# Building a nanobody interface on an OmpA-like domain

Target, an OmpA-like domain-containing protein from Pseudomonadota: MIAVGHTDSVGSDAYNEKLSVKRSEAVKAYLADKGIDASKIYTEGKGEKQPVADNKSADGRAQNRRVEIEVVGTRAK
Starting binder, a 125-residue nanobody: QVQLQESGGGTVQPGGSLKLSCSAAPEIAQEALNMGWFRQAPGQEREFVAGILWVIGAPYYADSVKGRFTISRDNAMNAVYLQMNSVKAEDTAVYYCAAALNGIQGRRPEKYDYWGQGTQVTVSS

A model of the two together, with the target as the first chain:
Amino acid sequence: MIAVGHTDSVGSDAYNEKLSVKRSEAVKAYLADKGIDASKIYTEGKGEKQPVADNKSADGRAQNRRVEIEVVGTRAK
Amino acid sequence: QVQLQESGGGTVQPGGSLKLSCSAAPEIAQEALNMGWFRQAPGQEREFVAGILWVIGAPYYADSVKGRFTISRDNAMNAVYLQMNSVKAEDTAVYYCAAALNGIQGRRPEKYDYWGQGTQVTVSS
């Protein structure tokens, strides 16, 4: 599985890329503590580049501050 | 100047309920990996109560409060809550909100980077 971290638009691209990686790694550690094999959990950070909501509102920014879990094989073409 | 601000403390009867709130400054909410509640009774060390993996809202608890207390968060409001149910005399303490910017699911105070000033909870008849 892949934990993919995301941020809202506040801050620089470099800052947000780093933050998004930190978020995905924290989720990986949580999942490993719950018994998932850490060697099968991969992490990615996408910074602010893939918003799912409007960054102009507090609610939209809150939705963008997220980690998405991708099961390996769900993106196969 | 306060980075984290607790509220909702007060006096409650044994078996009663109380809800604590913690408001986080936006920069703390942006960077926090975990947030949590600790407590300290007079003459004792600061004790872990409950924590939450901030970005997904996943909770974890000390054994002494499991089943009685619930930690939750409101990501839009940058708030963390502690719902205290079935309170006991031993729950009397100052309750502190804390944030960890770099820690992983910390249960020890040294894992947390920012602390509120505390709110008193007193369980008495």

Domains of this family typically bind peptidoglycan. Every structure, contact and binding effect described here was computed; none was measured. Residue numbers simply count along each chain, so they are not a standard antibody scheme.

## The site

The nanobody sits mainly on helical target residues between Tyr15 and Lys34, with strand residues Arg66, Val67 and Ile69 alongside. The surface mixes greasy patches (Ala26, Val27, Ala29, Tyr30, Leu31) with charge: Lys22, Arg23 and Arg65 are positive, Glu25 and Asp33 negative.

In the starting model, CDR1 uses Glu31 on target Tyr15 and Leu33 on Lys22, Arg23 and Ala26. CDR2 lays Leu53 and Ala58 against Tyr30, and Val55 against Arg66 and Val67. In CDR3, Asn102 hydrogen-bonds Lys22, Ile104 touches Ala29, and Gln105 rests on Tyr30.

## CDR2 and CDR3 around Tyr30

The first candidate carries A58L in CDR2 and Q105R in CDR3. Modelled in complex with the target, it is seemingly a weaker binder, so the start remains the working design. Ala58 and Gln105 both lean on target Tyr30 beforehand. The new model is too uncertain to show where Leu58 and Arg105 go, so the contacts give no reason, and the two mutations can't be separated.

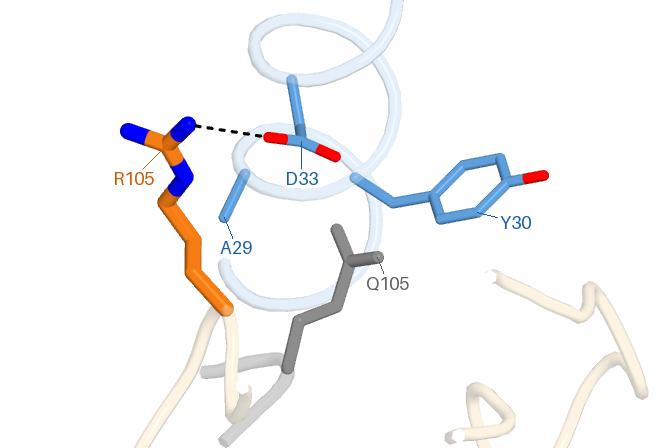
Close-up of Q105R, with the old side chain in gray, the new one in orange and target residues Ala29, Tyr30 and Asp33 in blue. Dashes in these pictures mark polar contacts in a single prediction; the discussion ignores those that don't recur across predictions.

Q30Y in CDR1 with I56W in CDR2 appears detrimental to binding, and is dropped. Gln30 reaches target Arg23 through a backbone hydrogen bond, while Ile56 only grazes Val27 and Tyr30. Neither new side chain can be placed reliably. Perhaps two bulky aromatics at once are hard to accommodate here, but that is a guess.

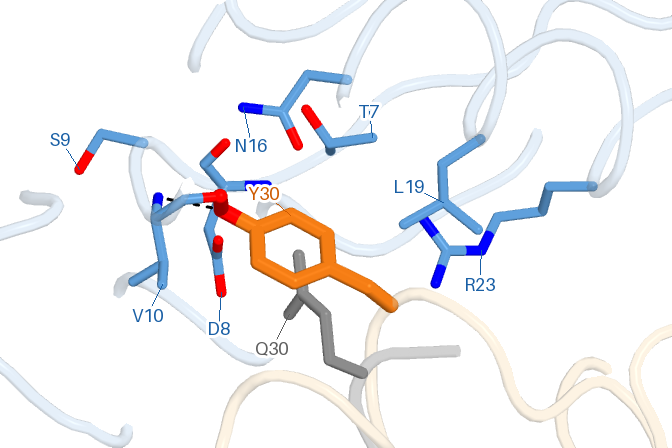
Close-up of Q30Y near target residues Asn16, Leu19 and Arg23.

Applied to this binder, E31N in CDR1 plus Q105Y in CDR3 is predicted to be beneficial for binding the target, and the pair becomes the working design. Asn31 keeps both the hydrogen bond and the packing that Glu31 had with target Tyr15. Tyr105 does more than Gln105 did: it covers Ala29, Tyr30 and Asp33, and hydrogen-bonds Asp33. A ring with a polar tip plausibly suits a greasy patch beside an acid, though the pair was only tested together.

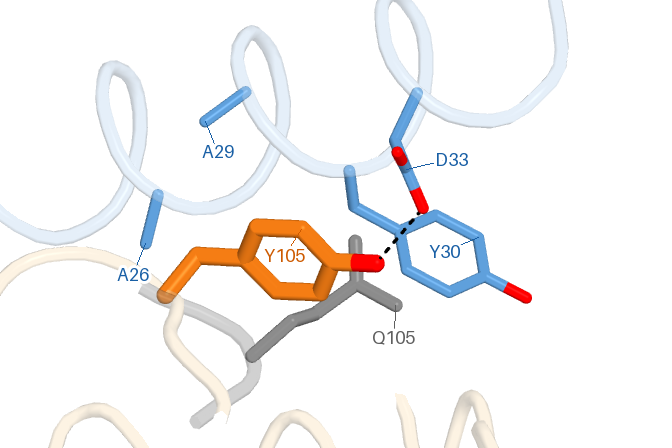
Close-up of Q105Y beside target residues Ala26, Ala29, Tyr30 and Asp33.

The variant with L53F in CDR2 and R107K in CDR3, modelled in complex with the target, is seemingly a weaker binder, and isn't kept. Leu53 touches Val27 and Tyr30; Phe53 keeps only Tyr30. Arg107 forms a salt bridge with target Asp33, whereas Lys107 finds no stable partner despite having the same charge. Losing that ion pair is a likely cost, but Phe53 may contribute too.

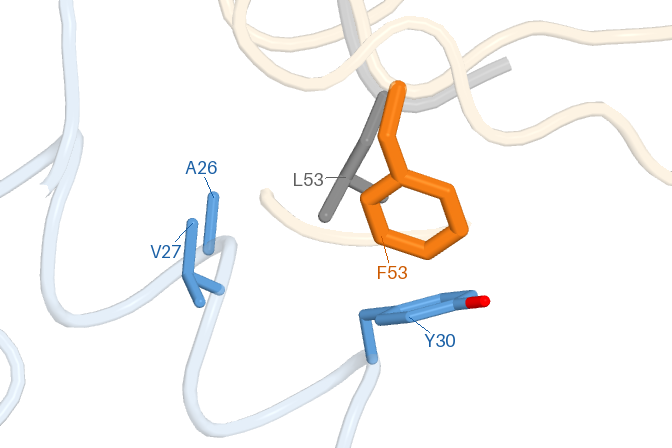
Close-up of L53F with target residues Ala26, Val27 and Tyr30.

## The hydrophobic contacts at Lys22 and Ala26

L33I in CDR1 and L53V in CDR2 together appear beneficial to binding, and both go into the working design. The contacts are mostly traded: Ile33 stays on Lys22 but gives up Arg23, and Val53 swaps Val27 for Ala26 while holding Tyr30. CDR3's Ile104 also picks up Lys22. Nothing in that exchange clearly explains the gain; both positions simply stay hydrophobic with a slightly different shape.

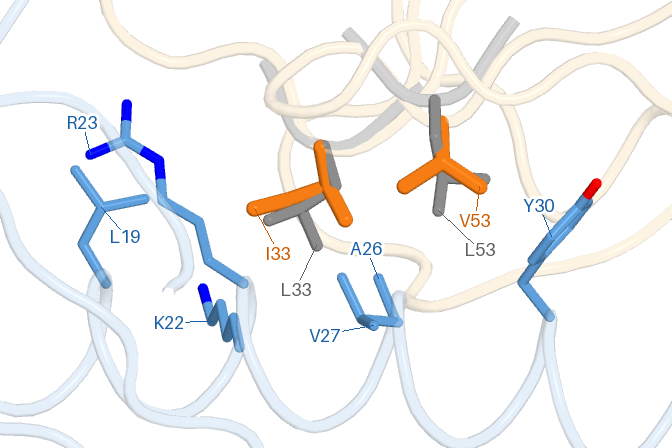
Close-up of L33I and L53V near target residues Lys22, Arg23, Ala26 and Tyr30.

Applied to this binder, I33T with V53N is predicted to be strongly detrimental to binding the target. The working design stands. Ile33 had been resting on Lys22, and Val53 on Ala26 and Tyr30; the replacements have no dependable placement. Both mutations put polar groups where greasy ones were, which probably sacrifices hydrophobic burial.

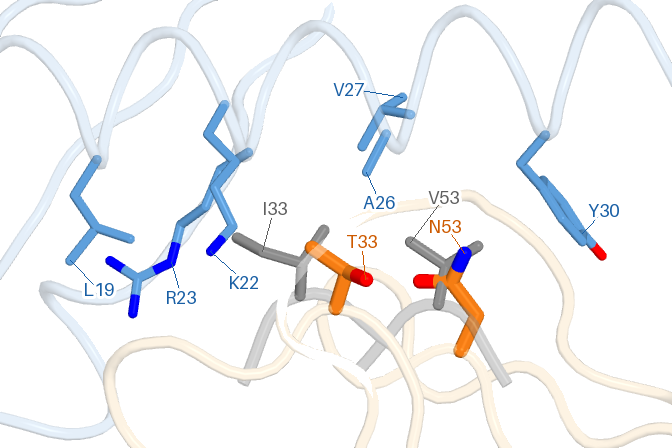
Close-up of I33T and V53N near target residues Lys22, Ala26 and Tyr30.

The variant with N102A and Y105F, both in CDR3, is seemingly no different as a binder when modelled in complex with the target, so it isn't adopted. Ala102 loses the hydrogen bond to Lys22 and hardly meets it now. Phe105 keeps Tyr105's packing on Ala29, Tyr30 and Asp33 but not the hydrogen bond to Asp33. Neither polar contact seems essential here, unless one change is masking the other.

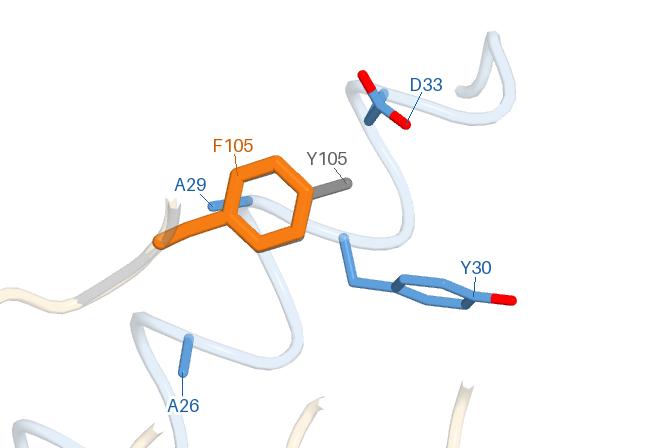
Close-up of Y105F beside target residues Ala29, Tyr30 and Asp33.

I33V in CDR1 and Y105L in CDR3 together appear heavily detrimental to binding, so neither is kept. Val33 still touches Lys22, and Leu105 still touches Ala29, Tyr30 and Asp33, without the hydrogen bond to Asp33. Ile104 does lose Lys22. The contact list looks too mild for such a large drop. Since Phe105 was tolerated, the missing aromatic ring is one suspect, but I33V could share the blame.

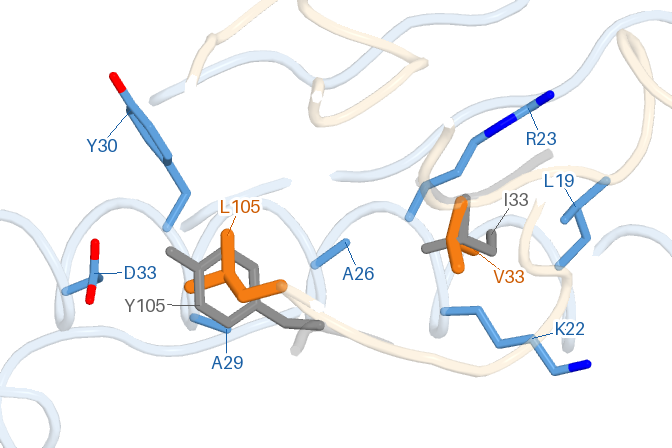
Close-up of I33V and Y105L near target residues Lys22, Ala29, Tyr30 and Asp33.

Applied to this binder, I33H in CDR1 with A58H in CDR2 is predicted to be severely detrimental to binding the target, and the working design is unchanged. Ile33 had packed against Lys22, and Ala58 against Tyr30. No trustworthy arrangement emerges for either histidine. At position 33, a polar ring in place of a greasy chain next to a lysine is a plausible problem.

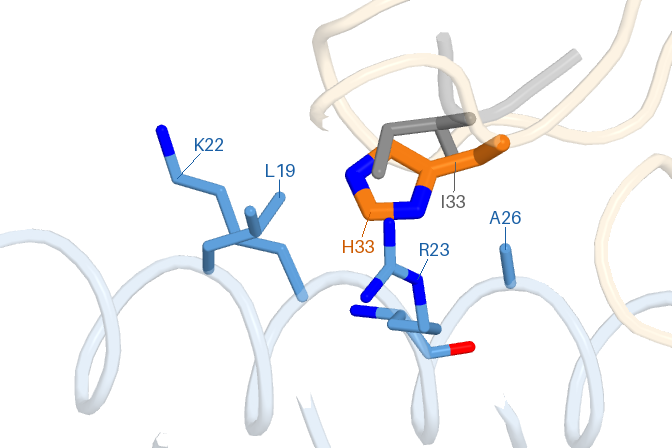
Close-up of I33H near target residues Leu19, Lys22, Arg23 and Ala26.

## Charge at Asp33 and the arginine strand

The variant with V55R in CDR2 and R107D in CDR3, modelled in complex with the target, is seemingly a far weaker binder, and is discarded. Val55 sits against Arg23, Arg66 and Val67, and Arg107 pairs with Asp33. The new contacts can't be read with confidence, but the charges suggest a reason: arginine is placed near arginines, and aspartate opposite aspartate.

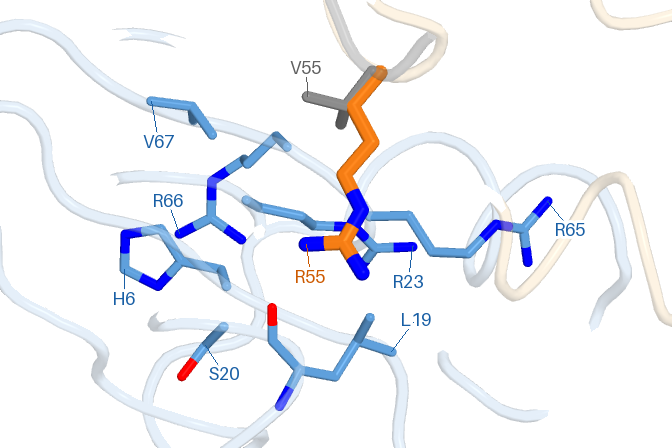
Close-up of V55R, laid onto the earlier design's pose, near target residues Arg23, Arg65, Arg66 and Val67.

V53T in CDR2 and R107F in CDR3 together appear profoundly detrimental to binding, leaving the working design as it was. Val53 had covered Ala26 and Tyr30, and Arg107 had held Asp33; the model doesn't settle on a place for either newcomer. Threonine is close to valine in size but more polar, and phenylalanine cannot form a salt bridge, so both changes plausibly hurt.

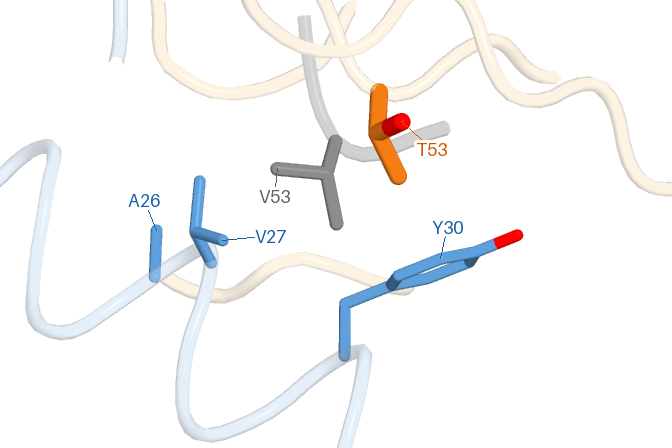
Close-up of V53T with target residues Ala26, Val27 and Tyr30.

Applied to this binder, V53A in CDR2 with Y105G in CDR3 is predicted to be very detrimental to binding the target, and is left out. Val53's contacts with Ala26 and Tyr30 are at stake, as are Tyr105's with Ala29, Tyr30 and Asp33. The modelled pose is too unsure to show what survives. Both mutations trim side chains, so lost hydrophobic cover is the likely reason.

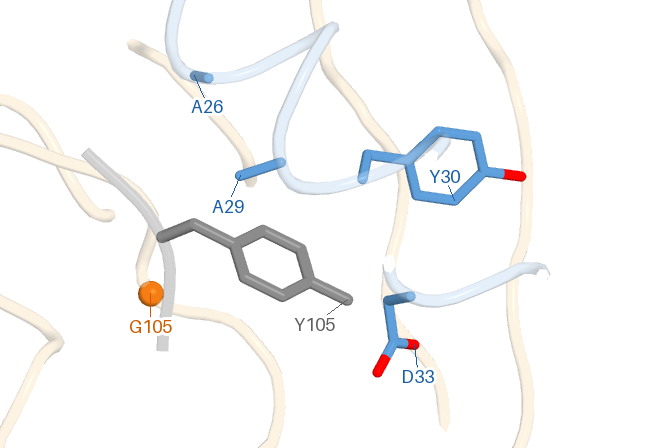
Close-up of Y105G beside target residues Ala29, Tyr30 and Asp33.

The variant with V55I and A58W, both in CDR2, modelled in complex with the target, is seemingly a stronger binder, and it becomes the working design. Ile55 keeps Arg23, Arg66 and Val67 and adds Arg65. Trp58 goes well beyond Ala58's single contact with Tyr30, also reaching Val27, Leu31 and Ile69. More hydrophobic surface over a greasy patch probably helps, although the two gains aren't separated.

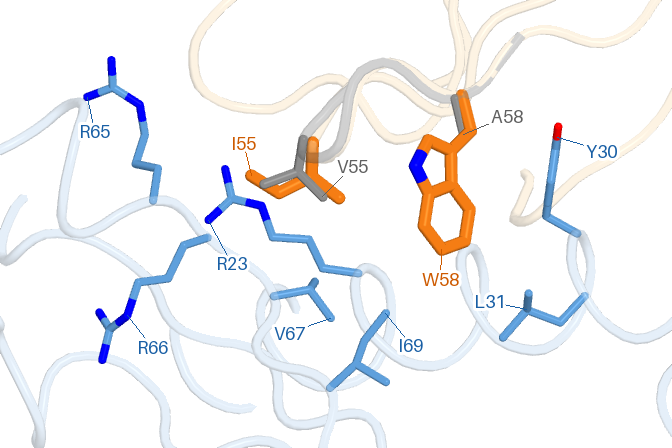
Close-up of V55I and A58W near target residues Arg65, Arg66, Val67, Tyr30 and Ile69.

## The edges of CDR1 and CDR3

N34D in CDR1 and G106A in CDR3 together appear detrimental to binding, so the working design stays put. Asn34 and Gly106 had no stable target contact to lose. Asp34 just brushes Ala26, Ala106 touches nothing consistently, and Asn102 even gains a hydrogen bond to Lys22. The contacts don't account for this result.

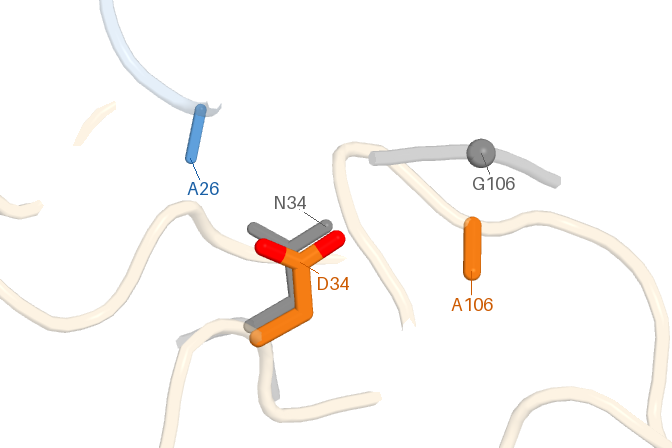
Close-up of N34D and G106A near target residue Ala26.

Applied to this binder, W58V in CDR2 with Y105N in CDR3 is predicted to be detrimental to binding the target, and is not carried forward. Val58 retains Tyr30 but loses Val27, Leu31 and Ile69. Asn105 has no stable target contact, where Tyr105 had packing and a hydrogen bond. Losing two large aromatic surfaces is a reasonable explanation, without saying which matters more.

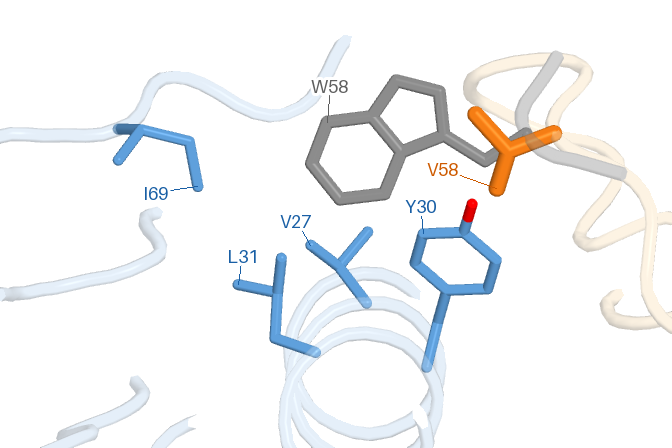
Close-up of W58V with target residues Val27, Tyr30, Leu31 and Ile69.

The variant with I33Q in CDR1 and R107G in CDR3, modelled in complex with the target, is seemingly a much weaker binder, and is rejected. Ile33 packs on Lys22, and Arg107 salt-bridges Asp33. Neither replacement can be located confidently. Glycine certainly can't supply Arg107's charge, and glutamine is a more polar neighbour for Lys22's chain; either could be responsible.

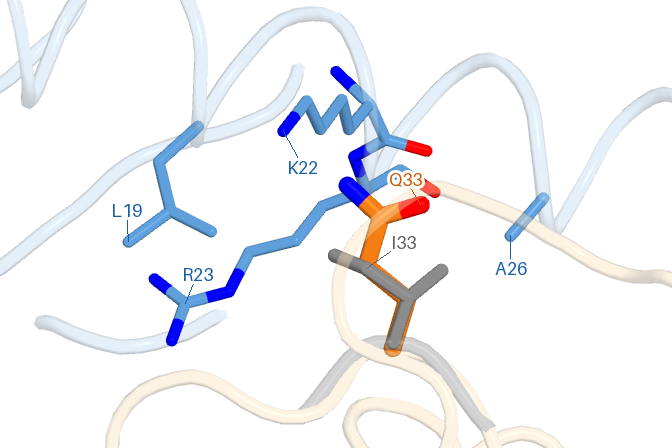
Close-up of I33Q, laid onto the earlier design's pose, near target residues Leu19, Lys22, Arg23 and Ala26.

I104P and R107K, both in CDR3, together appear detrimental to binding, and the working design is retained. Pro104 holds on to Glu25 and Ala26 but loses Lys22. Lys107 again has no stable partner, leaving Asp33 without its salt bridge. That fits the earlier candidate containing R107K, though each time another mutation came with it.

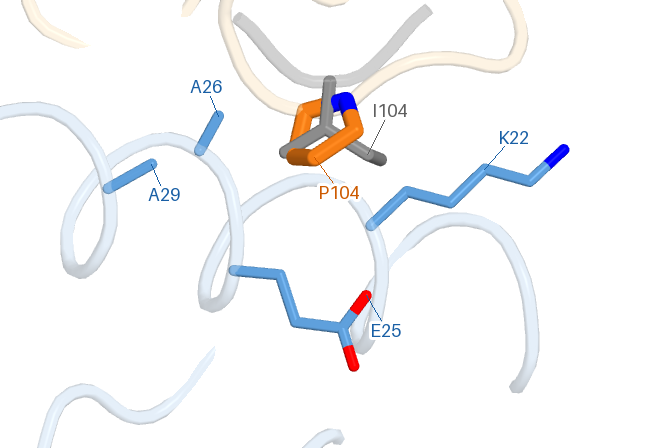
Close-up of I104P near target residues Lys22, Glu25, Ala26 and Ala29.

## What this target wants from a binder

The best design overall combines E31N, L33I, L53V, V55I, A58W and Q105Y, and is predicted to bind far better than the start.

Final binder: QVQLQESGGGTVQPGGSLKLSCSAAPEIAQNAINMGWFRQAPGQEREFVAGIVWIIGWPYYADSVKGRFTISRDNAMNAVYLQMNSVKAEDTAVYYCAAALNGIYGRRPEKYDYWGQGTQVTVSS

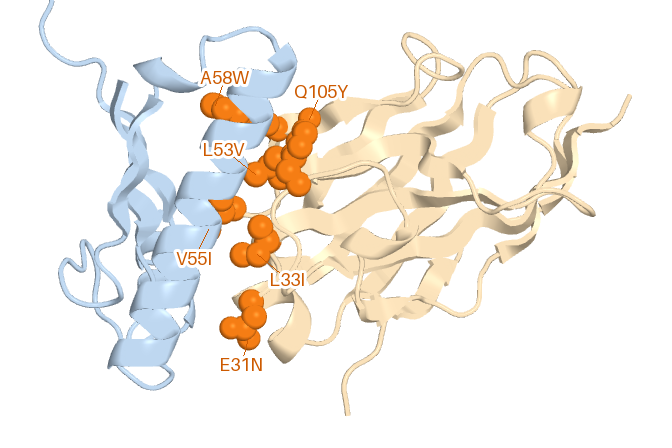
The whole final complex, with the target in pale blue, the binder in pale orange and the side chains that differ from the start as orange spheres.

The predictions favor a greasy core with one well-placed charge. Position 33 does best as isoleucine against Lys22: threonine, histidine and glutamine all sit in much weaker candidates, as does valine, though always with a second mutation. Position 53 favors valine over Ala26 and Tyr30; the candidates with polar, smaller or bulkier replacements all fare worse.

At 55, isoleucine suits the strand, while adding positive charge beside the target's arginines looks risky. At 58, tryptophan offers the broadest cover, and the candidates with leucine, histidine or valine there all lose ground. Position 105 wants an aromatic ring on Ala29 and Tyr30. Tyrosine and phenylalanine look interchangeable, with the caveat that N102A accompanied that swap.

Arg107 is best left alone: every candidate that replaces it, even with lysine, is predicted to be weaker, and Asp33 is the obvious partner it gives up. Asn31 keeps contact with Tyr15, but its own share of the gain is unknown. The things to avoid are polar groups at 33 and 53, lost aromatic surface at 58 and 105, and like charges facing each other.